A tyrosine on a helix near the end of the target chain marked this site, with a strand edge on one side and a terminal methionine on the other. The target was a rod shape-determining protein from Chitinophagaceae, possibly a single domain of it, and the binder was a 65-residue minibinder.

Target sequence: MFKLKSIYIKIKRNHVEVTDLNTGETVTQQAIRPFSSVRNVVSSFNPANETIQSALEKLGLKGRSFLSKMNILIQQLEGLEGGLSDIEKRALRDLAEMAGANKVFILEQTEPLSAEVALAYLKEM

Starting binder: DLWVVPSDQPLPPRATASREVILLVPDDSYDPNPDNVRRLRSRGFRLFRRVRLKSGQVLYFYRKQ

All structures and effects were computed rather than measured, with each outcome resting on how a model rated the predicted interface.

The tyrosine was target Y121, contacted by binder L2, E20, I22 and F61. The binder's first strand paired with the target's backbone around I106 and E108, while its other strands lay against the helix carrying E116, V117, Y121 and E124. The starting design served as the first running best.

## Variant 1: positions 53 and 55

Swapping L to F at position 53 and S to Q at position 55 made the modelled interaction far weaker. Binder L53, on the third strand, had rested against target E116 and V117, and S55 in the following loop had hydrogen bonded to E116. The variant could not be placed reliably on the target. Both side chains had grown, so crowding was plausible, but neither swap could be blamed individually.

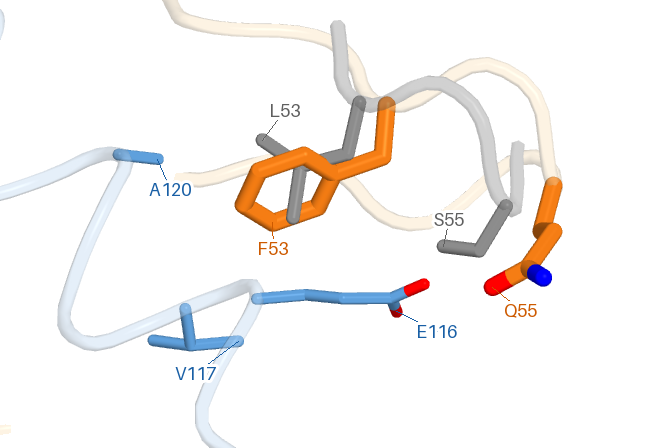
L to F at 53 and S to Q at 55 near target E116, V117 and A120, with old side chains gray, new ones orange and target residues blue. Each close-up shows one of several predicted models, with close polar atoms joined by dashes; the text goes by what most predictions agree on, which may be fewer bonds.

## Variant 2: position 2

With L to E at position 2, the design ranked lower. The leucine, on the binder's first strand, had leaned on target L107 and Y121 while its backbone bonded to I106 and E108. With glutamate, no dependable binding arrangement emerged. Burying a charge among these largely nonpolar side chains was probably costly.

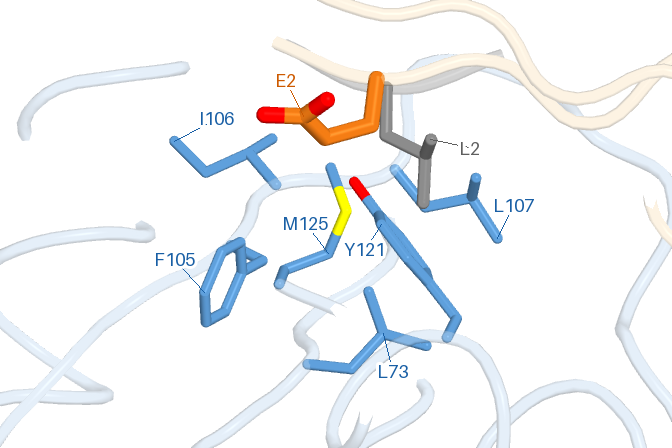
L to E at position 2, with target L73, F105, I106, L107, Y121 and M125.

## Variant 3: position 1

The modelled interaction got stronger with D to S at position 1. The aspartate at the binder's tip had formed a salt bridge with target R93 and backbone hydrogen bonds to I106 and E108, but it also sat near the negative charge of E108. Serine gave up the R93 and I106 contacts, and hydrogen bonded and nestled against E108. Binder L2 additionally reached target F105 and I106. Relief of charge repulsion may have outweighed the lost salt bridge. This variant became the running best.

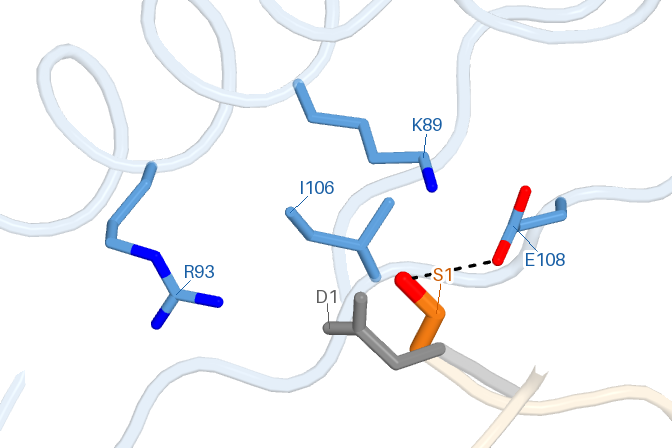
D to S at position 1, with target K89, R93, I106 and E108.

## Variant 4: position 4

Changing V to D at position 4 sent the design far lower in the ranking. The valine, on the first strand, had covered target L113 and made a backbone hydrogen bond to Q109. Aspartate kept no consistent contact, and binder L2 lost its side-chain contacts with F105 and I106. A charged residue that forms strands poorly likely suited neither the leucine opposite nor the backbone pairing.

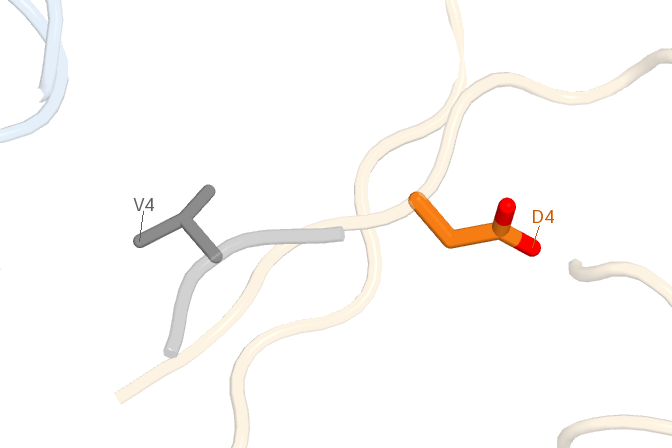
V to D at position 4, with the old binder laid onto the new pose and no target residue near enough to draw.

## Variant 5: position 55

S to R at position 55 weakened the modelled interaction. Serine had held target E116 through both backbone and side-chain hydrogen bonds, whereas arginine only grazed it. Opposite charges did not produce a salt bridge here. The loop seemed to need a short hydrogen-bond donor right beside the glutamate.

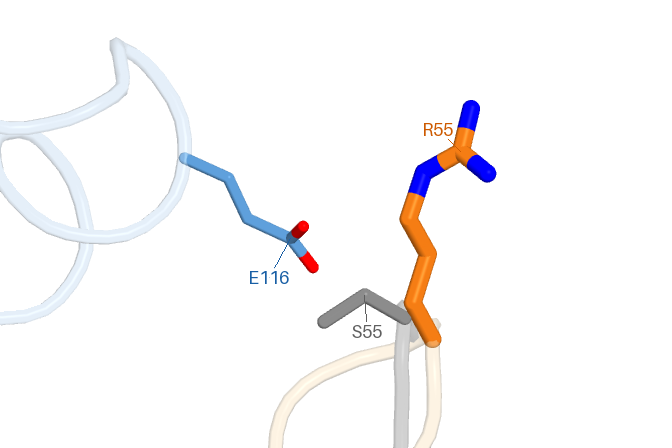
S to R at position 55, with target E116.

## Variant 6: position 22

The variant with I to Y at position 22 ranked far lower. Isoleucine, on the binder's second strand, had pressed against target Y121, and the tyrosine version had no trustworthy placement on the target. A compact, branched side chain probably fitted under the target's ring where a second ring could not.

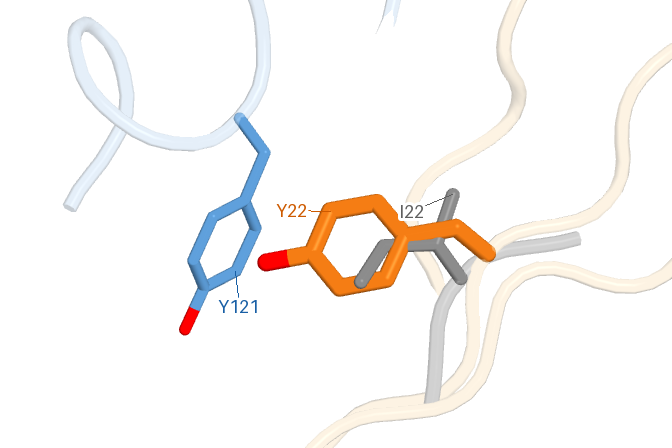
I to Y at position 22, with target Y121.

## Variant 7: position 49

After R to Y at position 49, the modelled interaction was weaker. The arginine, on the third strand, had lain along target E124 and formed a salt bridge with it. Tyrosine still touched E124 and hydrogen bonded to it, but the charge pairing disappeared, as did the contact from binder V51 to E124. A rigid, neutral ring may have accommodated this end of the helix less well than a flexible, positive chain.

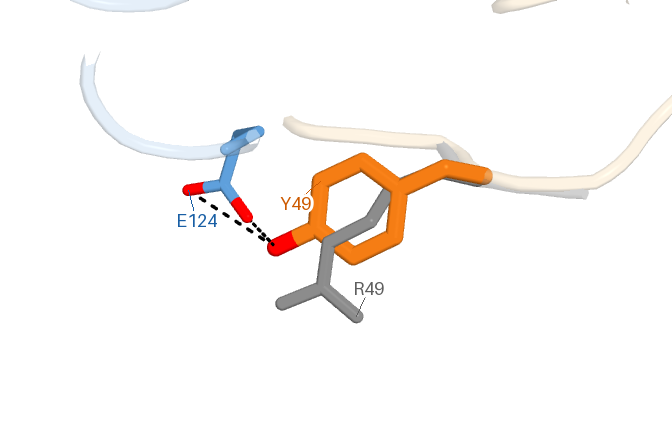
R to Y at position 49, with target E124.

## Variant 8: position 2

L to V at position 2 left the ranking essentially unchanged. Valine preserved the backbone pairing with target I106 and E108 and still met L107 and Y121, though its side chain no longer reached F105 or I106. Elsewhere, binder R14 gained a hydrogen bond to the backbone of target L84, and binder L59 left V117. The smaller nonpolar residue appeared tolerable, but the running best kept leucine.

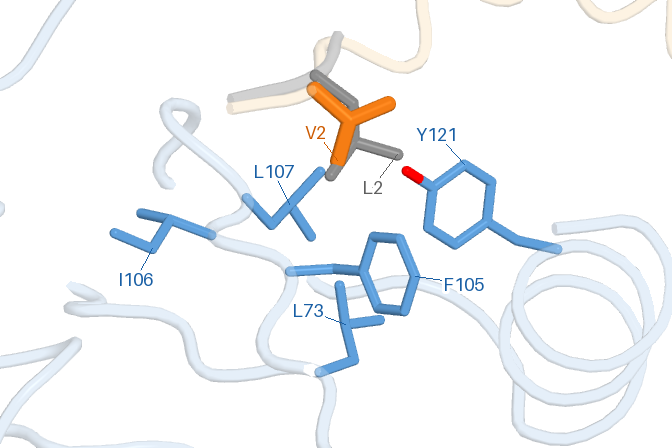
L to V at position 2, with target L73, F105, I106, L107 and Y121.

## Variant 9: position 53

A much weaker modelled interaction followed L to Y at position 53. Leucine's fit against target E116 and V117 gave way to a complex that could not be modelled with confidence. Together with the phenylalanine in variant 1, this suggested too little room for an aromatic ring against this stretch of helix.

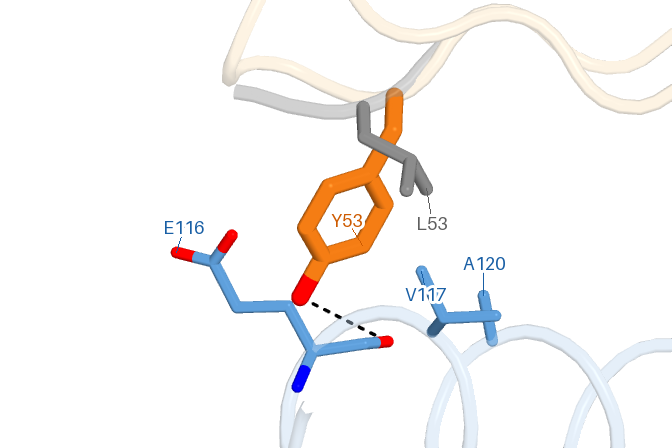
L to Y at position 53, with target E116, V117 and A120.

## Variant 10: position 1

Swapping S to Q at position 1 ranked the design lower. Glutamine remained against target E108 but lost serine's hydrogen bond, and binder L2 again lost its side-chain contacts with F105 and I106. Being neutral was apparently not enough: serine's short reach probably put its hydroxyl in the right place and let the neighbouring residue settle.

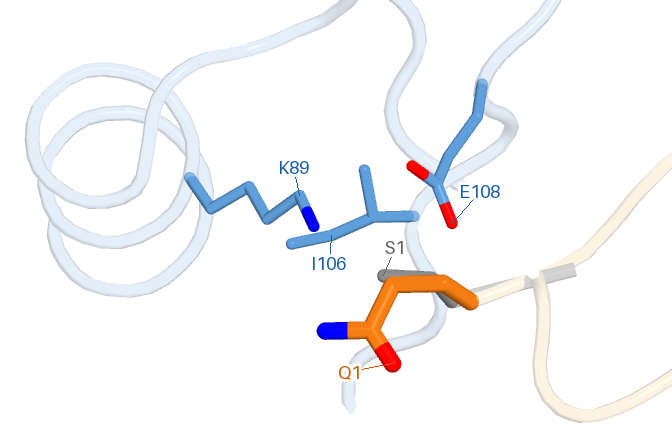
S to Q at position 1, with target K89, I106 and E108.

## Variant 11: position 2

For L to Y at position 2, the modelled interaction got far weaker. Tyrosine retained the backbone pairing and the contacts with target F105, L107 and Y121, and exchanged side-chain contact with I106 for L73. Binder L59 came away from V117. These modest changes did not explain so large a drop, although a bulky ring with a polar tip may have strained the fit.

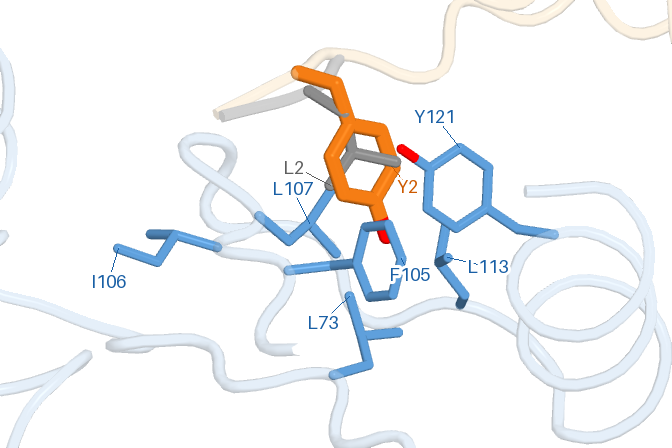
L to Y at position 2, with target L73, F105, I106, L107, L113 and Y121.

## Variant 12: positions 2 and 5

Combining L to M at position 2 with V to I at position 5 ranked higher. Methionine kept the backbone pairing and touched target I106, L107 and Y121, reaching L73 in place of F105. Binder L59 lost V117. Position 5, also on the first strand, had no lasting target contact before or after. Methionine's flexibility might have suited the nonpolar patch, but the credit could not be divided between the swaps. Both entered the running best.

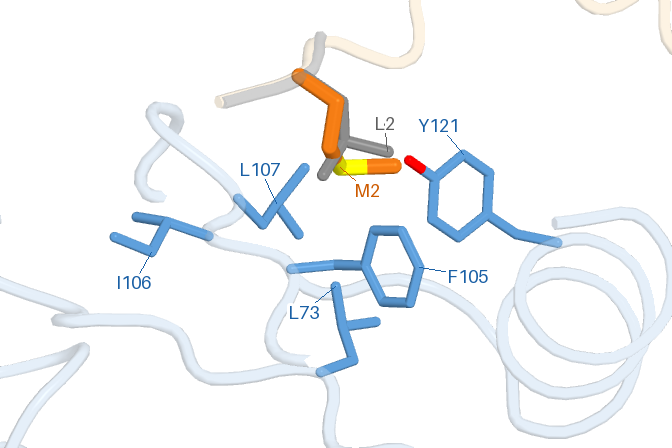
L to M at position 2, with target L73, F105, I106, L107 and Y121.

## Variant 13: position 2

The modelled interaction weakened on changing M to V at position 2. Valine held the backbone pairing and stayed against target L107 and Y121, but its side chain fell short of L73 and I106. Binder E20 picked up a contact with target M125. Because I5 remained, this comparison isolated an advantage of methionine over valine, plausibly from a longer, pliable chain filling the patch better.

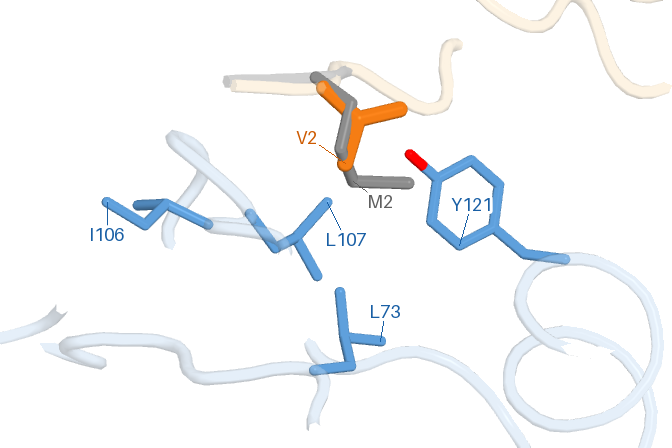
M to V at position 2, with target L73, I106, L107 and Y121.

## Variant 14: position 61

F to G at position 61 strengthened the modelled interaction. The phenylalanine, on the binder's fourth strand, had contacted target Y121, E124 and M125, while glycine merely brushed M125. However, binder I22, R49 and V51 all gained contacts with M125, even as R49 lost its packing and salt bridge with E124. Removing the ring seemed to open a hollow for the target's terminal methionine. Glycine was carried into the running best.

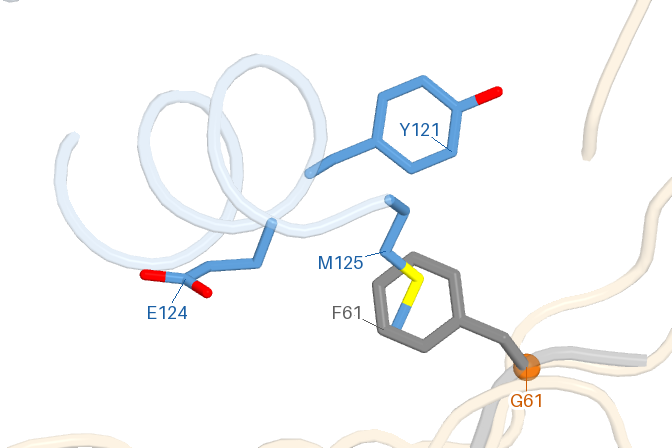
F to G at position 61, with target Y121, E124 and M125.

## Variant 15: positions 2 and 61

Swapping M to L at position 2 together with G to F at position 61 ranked far lower. Leucine kept the backbone pairing and target L107 and Y121, but lost methionine's side-chain contact with I106. Phenylalanine returned to Y121 and E124, and binder R49 regained its salt bridge, while I22, R49 and V51 all lost M125. This fitted the idea that enclosing M125 mattered more than the salt bridge, though each swap's share remained unknown.

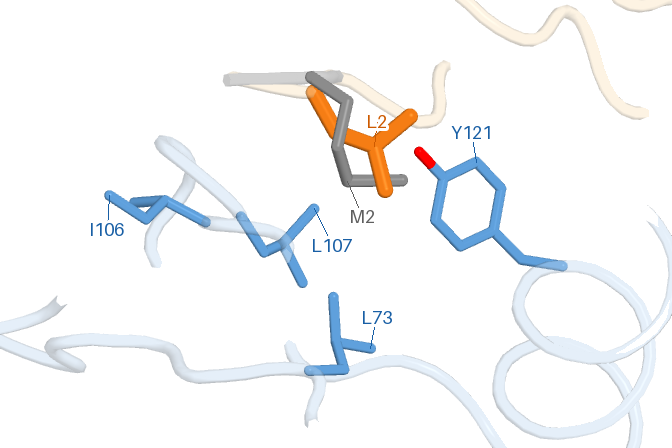
M to L at position 2, with target L73, I106, L107 and Y121.

## Variant 16: position 13

The design ranked about level after P to A at position 13. Neither residue in this binder loop made sustained contact with the target, which probably explained the indifference. Binder L59 regained target V117 without evident benefit, and the running best kept proline.

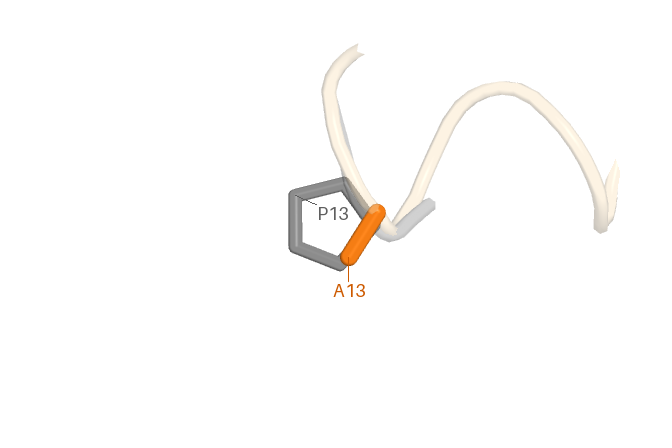
P to A at position 13, with no target residue near enough to draw.

## The overall best design

Variant 14 was the overall best, ranking far higher than the start with a confidently predicted interface. It carried D to S at position 1, L to M at 2, V to I at 5 and F to G at 61.

Final binder: SMWVIPSDQPLPPRATASREVILLVPDDSYDPNPDNVRRLRSRGFRLFRRVRLKSGQVLYGYRKQ

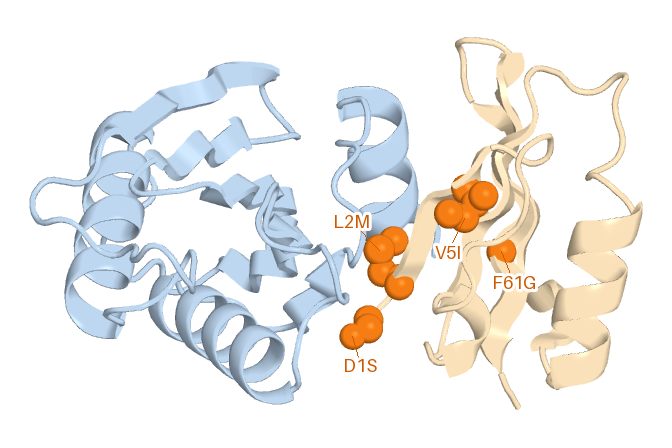
The final complex, with the target pale blue, the binder pale orange and side chains that differ from the start as orange spheres.

## What the predictions favored

Along the target's strand edge, the predictions favored backbone pairing with I106, E108 and Q109, supported by nonpolar side chains. Binder position 2 did best with methionine against I106, L107 and Y121, and position 4 with valine over L113. At position 1, a small, neutral serine suited E108.

Along the target's helix, they favored compact aliphatic residues, I22 against Y121 and L53 against V117, with the short donor S55 bonding to E116. Glycine at 61 appeared to leave room for target M125 among binder I22, F48, R49, V51 and L59. Arginine was preferred to tyrosine at 49, although its salt bridge proved dispensable. Binder W3, R14, E20 and K54 also made contacts but were never varied.

The choices to avoid, by these predictions, were acidic residues at binder positions 1, 2 and 4, long side chains at 1 and 55, and aromatic rings at 2, 22, 49, 53 and 61.